Researcher: The binder, an antibody Fv, covers a surface of strands and loops on a DUF370 domain-containing protein.

The target is: MSLRIPKERKQVLIYTKNHRIEGEIYLVADSKVADELNVRAREFIAVTNAQIYSTHGDTLLHTSDFVTVSKHAIEVLIEQDVSAE

The starting design is: VH: DVQLQESGPSLVKPSQTLSLTCSVTGDSVRRSPWSWIRKFPGNRLEYMGYVSPFGTLDYNPSLKSRISITRDTSKNQYYLDLNSVTTEDTATYYCANPKHGYWGQGTLVTVSA VL: DIVLTQSPATLSVTPGNSVSLSCRASQSVSSNLHWYQQKSHESPRLLIKAASTLMSGIPSRFSGSGSGTDFTLSINSVETEDFGMYFCQQLFQGPWTFGGGTKLEIK

The predicted pose of the binder on its target:
Amino acid sequence: MSLRIPKERKQVLIYTKNHRIEGEIYLVADSKVADELNVRAREFIAVTNAQIYSTHGDTLLHTSDFVTVSKHAIEVLIEQDVSAE
Amino acid sequence: DVQLQESGPSLVKPSQTLSLTCSVTGDSVRRSPWSWIRKFPGNRLEYMGYVSPFGTLDYNPSLKSRISITRDTSKNQYYLDLNSVTTEDTATYYCANPKHGYWGQGTLVTVSA
Amino acid sequence: DIVLTQSPATLSVTPGNSVSLSCRASQSVSSNLHWYQQKSHESPRLLIKAASTLMSGIPSRFSGSGSGTDFTLSINSVETEDFGMYFCQQLFQGPWTFGGGTKLEIK
């Protein structure tokens, strides 16, 4: 019998040097996105249901069901505020 | 089940603003990009634009000066405003999430003097 | 804008026969191309997602193939319920665009 750890999907906005990425990440329930980013063994983060935009505009450059983003490329990450619901 | 329903006028006069509402059930307007798409007489489909979960707008450049897409998360609705319409804007208008295949029933809007 | 060219514009087929519908992109869209069916007075119905992924509830006689610029929707043993319009749509970059459609009709 395996212990199943609950996970939740979070809407995130990610800024890199040249791109703005909107999508979803999976986190262990009640964990912070910063904790996932600080896990050194995982250098990449998966962003699902992703839209990739240019930094300086609202031009949609690419849509993908799955994008792998280097944690080192992330300059800013914003979570959607679920408490406003 | 996700359901989308368009509402608004079926007849609009030239030079006026076409305003439509999409009511969404079964999902949140905050959690997906939501689009407007129109179908002209002759079966041509045109993607008009969307609003993202973070409020990012992506408009078709051909409509950029005339289009506005907004949302009201408390009503779980999103809206289309298309300014300065002409008879060439006569079409069936759909609210949709085409990435996932969700479409409203469509509403025919006729632009006529 | 990425232009999608569908051919033929009209395809006449006897039920029971198989057909292929073409969609060509003016530049690569990778595999980010959807196939829709639209019958008279109905909303578009998503058949194939991401070039080749069959949507739940779509009969297995439908299949999609291709990547880059050349894409094909195949229907094995066409049934009478399959007649109608078929559209491809790219979702690779904005603005998302549709092909002009192929009308599938009874021969």
């Amino acid at each position: 019998m395996s212990l199943r750890i609950p996970k939740e999907r979070k809407q995130v906005l990610i800024y890199t040097k040249n791109h703005r990425i909107e999508g979803e990440i999976y986190l262990v329930a009640d964990s912070k996105v910063a904790d996932e980013l600080n896990v050194r063994a995982r250098e990449f983060i998966a962003v699902t249901n992703a839209q990739i935009y240019s930094t300086h505009g609202d031009t949609l450059l690419h849509t993908s069901d799955f994008v792998t983003v280097s944690k080192h490329a992330i300059e800013v990450l914003i979570e959607q505020d679920v408490s406003a619901e | 089940d996700v359901q989308l329903q368009e509402s608004g006028p079926s007849l609009v006069k030239p030079s006026q603003t076409l305003s439509l509402t999409c009511s969404v059930t079964g999902d949140s307007v905050r959690r997906s990009p939501w689009s407007w798409i129109r179908k002209f007489p002759g079966n041509r489909l045109e993607y008009m634009g969307y609003v993202s979960p973070f409020g990012t707008l992506d408009y078709n450049p051909s409509l950029k000066s005339r289009i506005s897409i907004t949302r009201d998360t408390s009503k779980n609705q999103y809206y289309l405003d298309l300014n300065s319409v002409t008879t060439e804007d006569t079409a069936t208008y759909y609210c949709a999430n085409p990435k996932h295949g969700y479409w409203g029933q469509g509403t025919l809007v006729t632009v006529s003097a | 804008d990425i232009v999608l060219t569908q051919s033929p514009a009209t395809l006449s087929v006897t039920p029971g026969n198989s057909v292929s519908l073409s969609c060509r992109a003016s530049q690569s869209v990778s595999s980010n191309l959807h196939w829709y069916q639209q019958k008279s007075h109905e909303s578009p119905r998503l058949l194939i997602k991401a070039a080749s992924t069959l949507m739940s509830g779509i009969p297995s006689r439908f299949s999609g193939s291709g990547s880059g610029t050349d894409f094909t929707l195949s229907i094995n043993s066409v049934e009478t319920e399959d007649f109608g319009m078929y559209f491809c749509q790219q979702l690779f970059q904005g603005p998302w665009t549709f092909g002009g459609g192929t009308k599938l009709e009874i021969k």

Modeller: Every structure and binding effect here is computed, not observed. Numbering runs sequentially along each chain. Binder residues are marked heavy or light, and the rest are the target's. We compare each candidate with the best design so far.

Researcher: Take methionine in place of both heavy Pro33 and heavy Leu57, which graze Gln51 and Asp58 respectively. Better, worse or tie?

Modeller: Worse, by prediction. No reliable bound arrangement emerges, and neither mutation can be singled out.

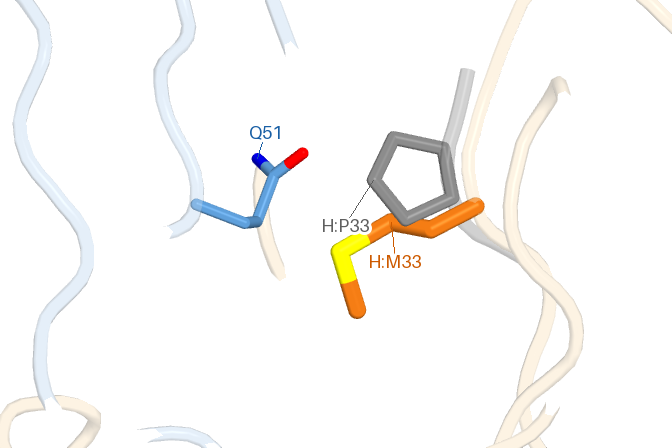
Methionine in place of heavy Pro33 near Gln51, with the old side chain gray, the new orange and the target blue. Each close-up shows one of several predicted models, with close polar atoms joined by dashes; the text goes by what most predictions agree on, which may be fewer bonds.

Researcher: Heavy Asp58, in CDR-H2, rests against Leu60. Is isoleucine in its place favourable or unfavourable?

Modeller: Favourable in the model, so it is carried forward. Isoleucine contacts Tyr53, Asp58, Thr59 and Leu60. It probably suits this partly hydrophobic patch and removes a negative charge near the target's Asp58.

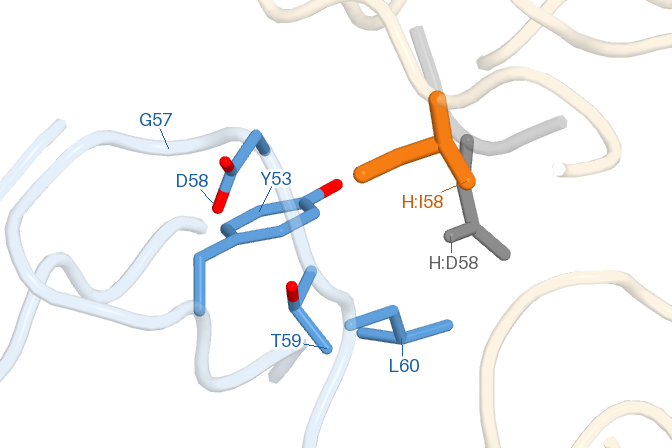
Isoleucine in place of heavy Asp58, with Tyr53, Asp58, Thr59 and Leu60.

Researcher: Light Leu91 hydrogen-bonds to Thr63 through its backbone. Which way does affinity move with tyrosine in its place?

Modeller: Predicted affinity stays put, so leucine remains. Tyrosine keeps the bond and leans on Thr63, but heavy Ile58 loses Leu60, perhaps cancelling any gain.

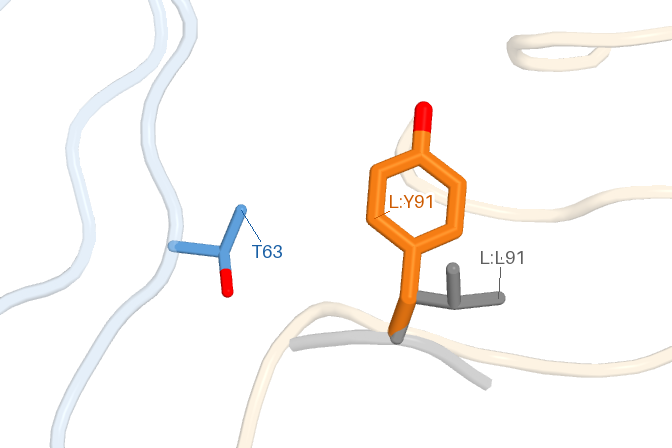
Tyrosine in place of light Leu91, with Thr63.

Researcher: Heavy Ile58 covers Tyr53 and Asp58 through Leu60. True or false: glutamate in its place costs binding.

Modeller: True, the predicted loss is large. Glutamate only skims Asp58 through Leu60, and its charge is probably unwelcome beside the target's aspartate.

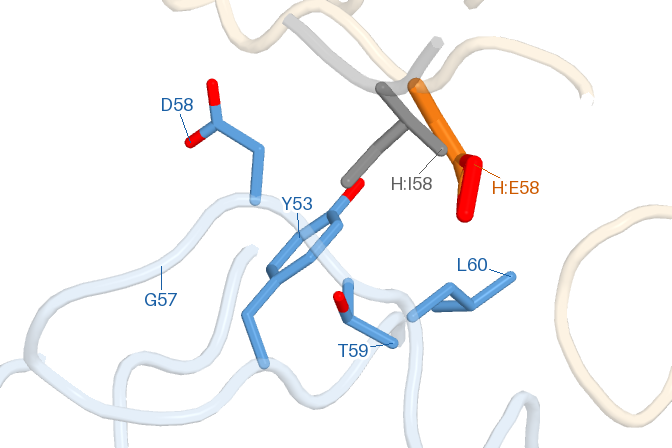
Glutamate in place of heavy Ile58, with Tyr53, Asp58 and Leu60.

Researcher: Heavy Phe54 nestles among Gln11, Val12, Leu13, Glu22, Ile78, Glu79 and Gln80. What happens with leucine in its place?

Modeller: Computed affinity falls. Leucine loses Val12, Ile78 and Glu79, apparently too small to fill the site.

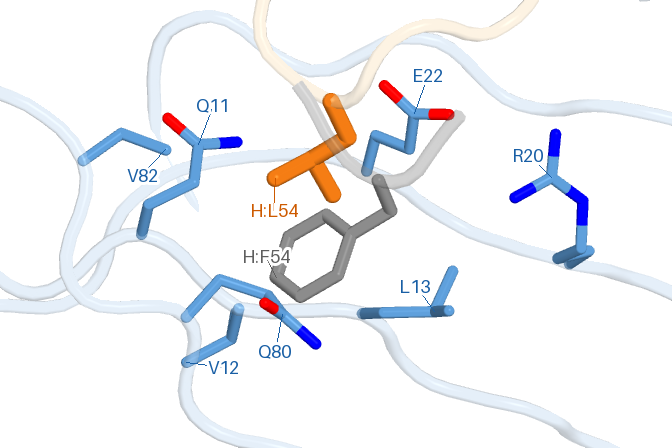
Leucine in place of heavy Phe54, with Gln11, Leu13, Glu22 and Gln80.

Researcher: Does isoleucine in place of heavy Phe54, in that same site, improve binding?

Modeller: No, predicted binding declines, and the same contacts vanish. Both replacements also bring heavy Arg31 near the like-charged Arg9. Hydrophobicity alone seems insufficient without the broad ring.

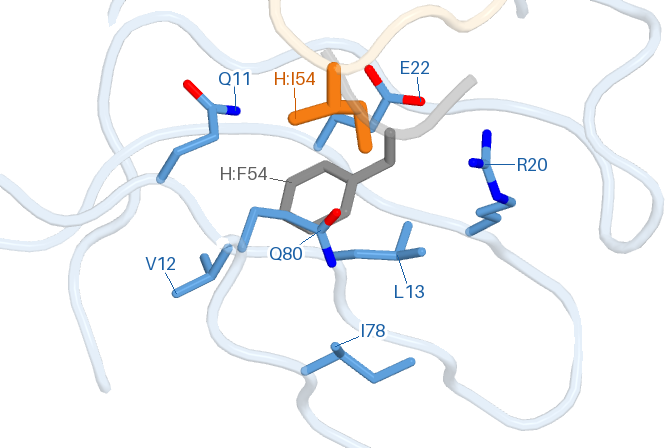
Isoleucine in place of heavy Phe54, with Gln11, Leu13, Glu22 and Ile78.

Researcher: Heavy Ser52 hydrogen-bonds to Glu22. Is leucine in its place better, worse or a tie?

Modeller: Far worse in the prediction, with no dependable binding geometry. Leucine lacks the hydroxyl for that bond and may be too bulky.

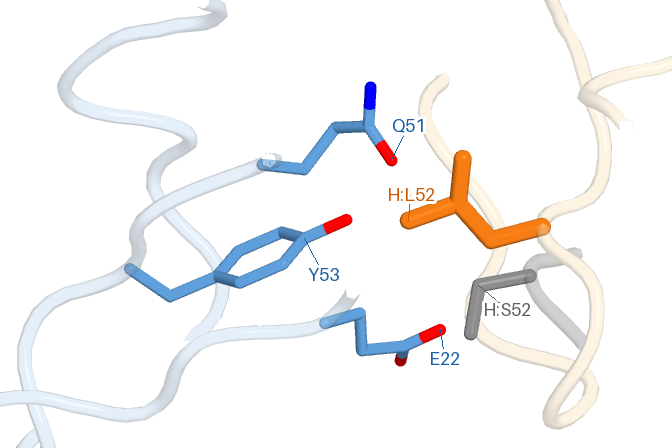
Leucine in place of heavy Ser52, with Glu22, Gln51 and Tyr53.

Researcher: Light Phe92, in CDR-L3, touches His62 and hydrogen-bonds to Thr63 through its backbone. Is leucine in its place favourable or unfavourable?

Modeller: Favourable, as computed, and it is kept. Leucine makes the same contacts, so the ring seems dispensable. Heavy Phe54 gains a backbone hydrogen bond to Glu22, but the local contacts don't explain the improvement.

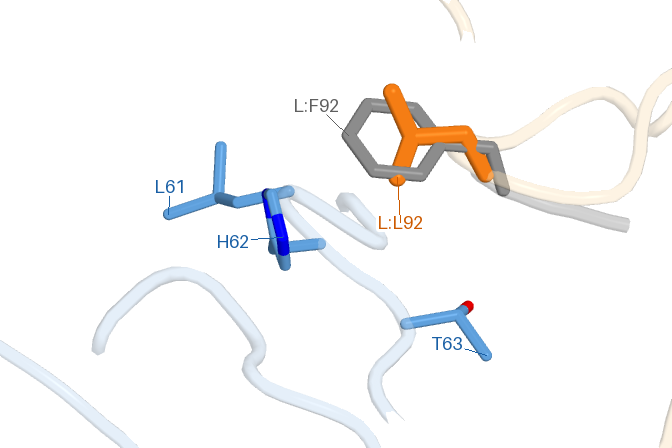
Leucine in place of light Phe92, with Leu61, His62 and Thr63.

Researcher: Light Trp96 lies against Leu60. Where does affinity go with phenylalanine in its place?

Modeller: Nowhere, in the model, so tryptophan stays. Phenylalanine also meets Leu60, suggesting either ring will do.

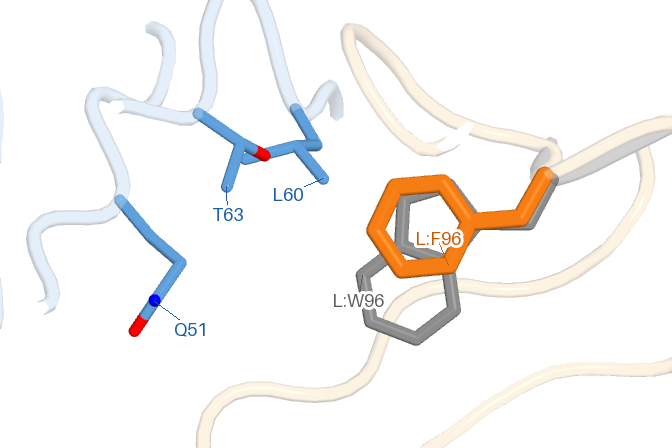
Phenylalanine in place of light Trp96, with Leu60 and Thr63.

Researcher: Heavy Ser28, in CDR-H1, has no lasting target contact. True or false: histidine in its place costs binding.

Modeller: False, predicted binding is about the same. Histidine finds no stable partner either, and serine stays.

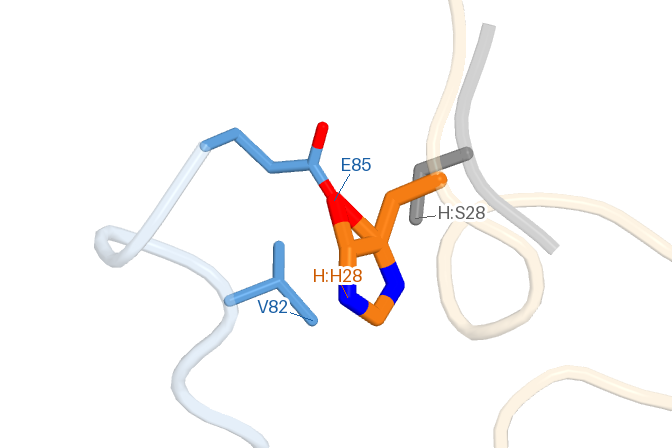
Histidine in place of heavy Ser28, with Val82 and Glu85.

Researcher: Heavy Pro53 makes a backbone hydrogen bond to Gln80, and heavy Ile58 covers the Tyr53 and Leu60 patch. What happens with lysine in place of heavy Pro53 and asparagine in place of heavy Ile58?

Modeller: Modelled affinity falls sharply. Lysine keeps the bond, adds one to Gln11 and touches Glu22 and Gly23. Asparagine only bonds to the backbone of the target's Asp58. Lost hydrophobic cover may be responsible, though the mutations aren't separated.

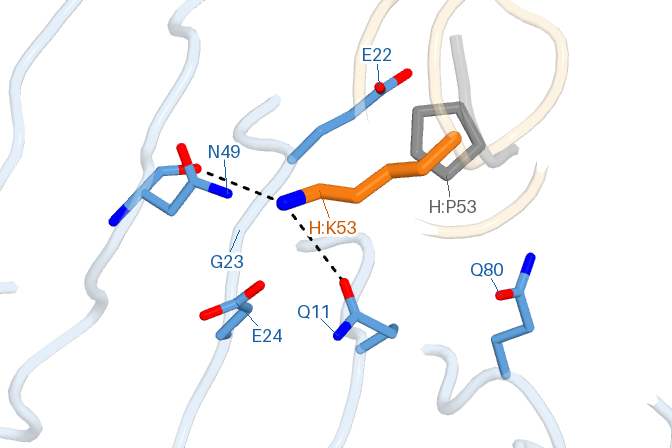
Lysine in place of heavy Pro53, with Gln11, Glu22, Gly23 and Gln80.

Researcher: Heavy Leu57 brushes Gly57 and Asp58. Does tyrosine in its place improve binding?

Modeller: No, it is predicted to decline. Tyrosine hardly reaches the target, while heavy Phe54 loses Ile78 and its bond to Glu22, so the effect may be indirect, through the loop.

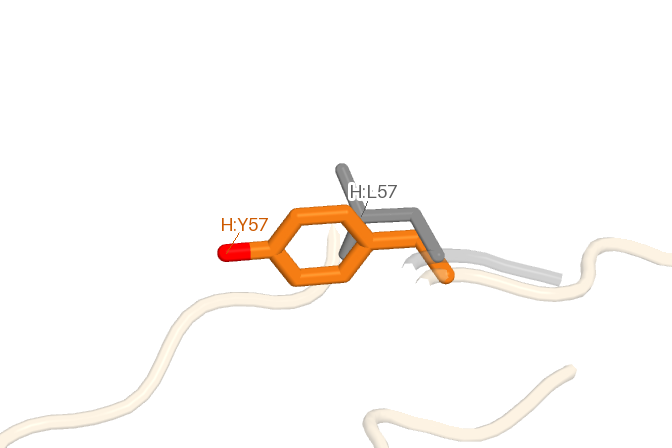
Tyrosine in place of heavy Leu57, with no target residue near enough to draw.

Researcher: Heavy Tyr50 hydrogen-bonds to Tyr53 and contacts it and Leu60, while light Gly94 bonds backbone to backbone with Leu60. Take tryptophan in place of heavy Tyr50 and glutamate in place of light Gly94: better, worse or tie?

Modeller: Far worse, by prediction, without a trustworthy complex. Either larger side chain might crowd the area around Leu60.

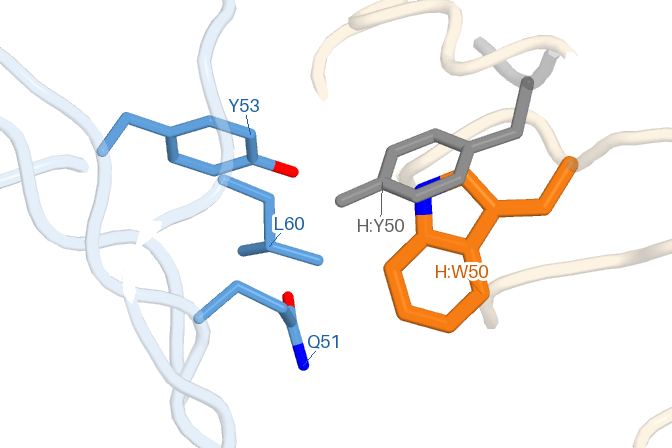
Tryptophan in place of heavy Tyr50, with Gln51, Tyr53 and Leu60.

Researcher: Neither heavy Ser28 nor heavy Pro33 now holds a steady contact. Is histidine in place of the former, with serine in place of the latter, favourable or unfavourable?

Modeller: Favourable in the model, and both are carried forward. Heavy His28 and heavy Arg30 now meet Val82, while heavy Ser33 grazes Gln51. Histidine alone was neutral, so serine or the pairing seems to matter, perhaps by letting CDR-H1 settle differently.

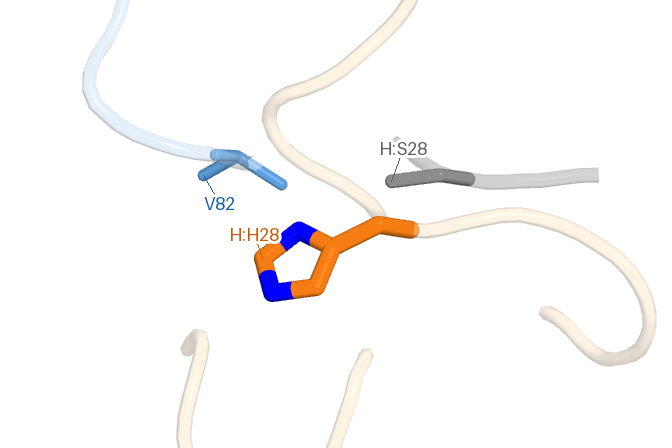
Histidine in place of heavy Ser28, with Val82.

Researcher: Light Gly94 has that backbone bond to Leu60. Which way does affinity move with tryptophan in its place?

Modeller: Downward, as computed. Tryptophan touches Leu60, but the bond disappears, as does that from light Leu91 to Thr63. Its bulk probably displaces the loop.

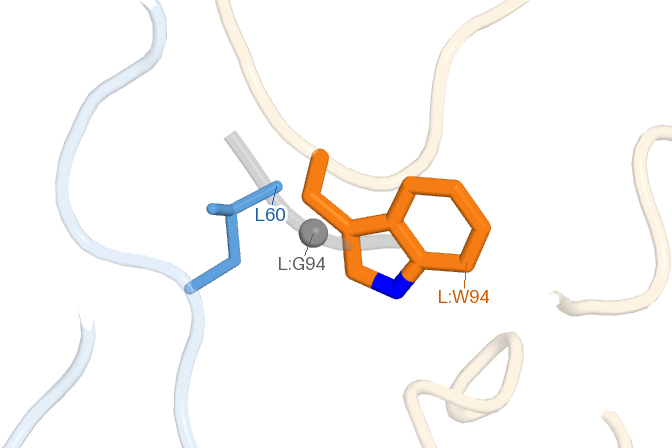
Tryptophan in place of light Gly94, with Leu60.

Researcher: Heavy Ser33 skims Gln51, and heavy Ile58 spans Tyr53 and Asp58 through Leu60. True or false: aspartate in place of heavy Ser33 with lysine in place of heavy Ile58 costs binding.

Modeller: True, much predicted binding is lost. Aspartate still only skims Gln51. Lysine touches Tyr53 and Asp58, bonding to the latter's backbone, but gives up Thr59 and Leu60. That fits a hydrophobic preference here, though aspartate may share the blame.

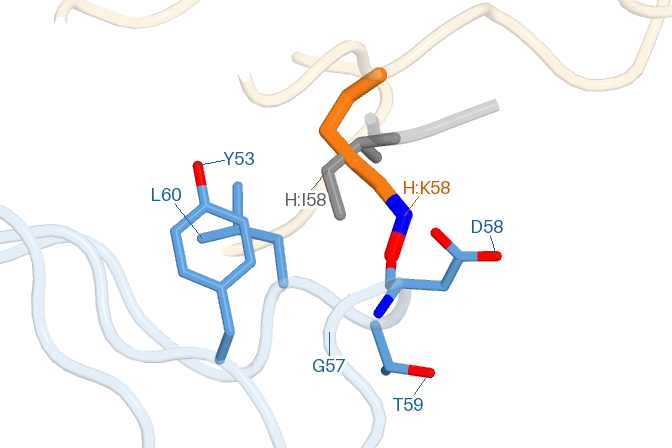
Lysine in place of heavy Ile58, with Tyr53, Asp58, Thr59 and Leu60.

Researcher: Heavy Tyr50 now hydrogen-bonds to Gln51 and Tyr53, resting against the latter. What happens with arginine in its place?

Modeller: Predicted affinity drops steeply, and no convincing bound structure appears. A flexible, charged side chain probably cannot stand in for the ring and hydroxyl.

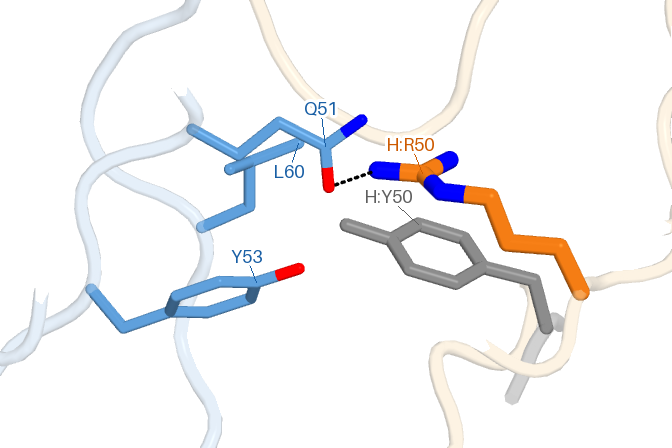
Arginine in place of heavy Tyr50, with Gln51, Tyr53 and Leu60.

Researcher: Heavy Thr56 hydrogen-bonds to Arg20 and Glu22 and touches Tyr53 and Gly57. Does methionine in its place improve binding?

Modeller: No, modelled binding is on a par, so threonine stays. Methionine lies against Leu13, Arg20, Tyr53 and Gly57, and the extra packing may offset the lost bonds.

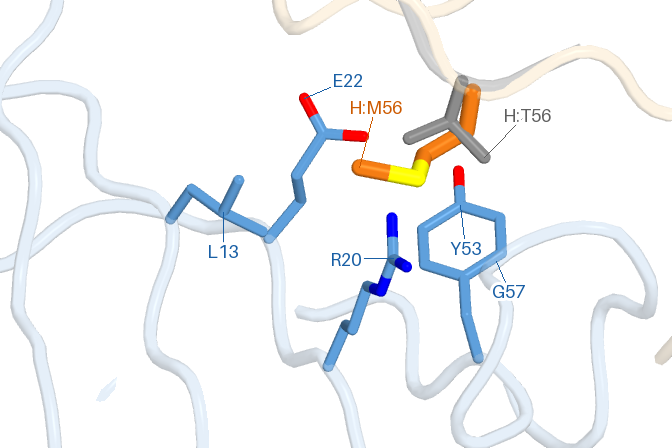
Methionine in place of heavy Thr56, with Leu13, Arg20, Glu22 and Tyr53.

Researcher: Which design is best overall?

Modeller: The one with histidine in place of heavy Ser28, serine in place of heavy Pro33, isoleucine in place of heavy Asp58 and leucine in place of light Phe92. It is predicted to bind far better than the start, with a confidently modelled interface.

Its sequence is: VH: DVQLQESGPSLVKPSQTLSLTCSVTGDHVRRSSWSWIRKFPGNRLEYMGYVSPFGTLIYNPSLKSRISITRDTSKNQYYLDLNSVTTEDTATYYCANPKHGYWGQGTLVTVSA VL: DIVLTQSPATLSVTPGNSVSLSCRASQSVSSNLHWYQQKSHESPRLLIKAASTLMSGIPSRFSGSGSGTDFTLSINSVETEDFGMYFCQQLLQGPWTFGGGTKLEIK

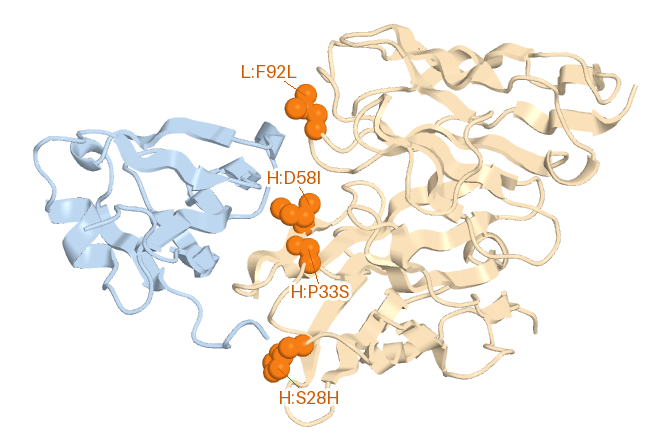
The final complex, with the target pale blue, the binder pale orange and the side chains that differ from the start as orange spheres.

Researcher: What does this target want from a binder?

Modeller: The predictions favor an interface centred on CDR-H2: an aromatic ring at heavy 54 by Leu13 and Ile78, hydrophobic isoleucine at heavy 58 over Tyr53 and Leu60, tyrosine at heavy 50, and a small hydrogen-bond donor at heavy 52 for Glu22. CDR-L3 holds Leu60 through Thr63 largely by backbone bonds, with glycine preferred at light 94 and leucine at light 92. Heavy His28 and Ser33 are favored together, while heavy 56, light 91 and light 96 tolerate the alternatives tried.

The predictions argue against acidic side chains at heavy 58, and less certainly other polar ones there. They also disfavor smaller aliphatic residues at heavy 54, arginine at heavy 50, and added bulk at heavy 52, heavy 57 or light 94.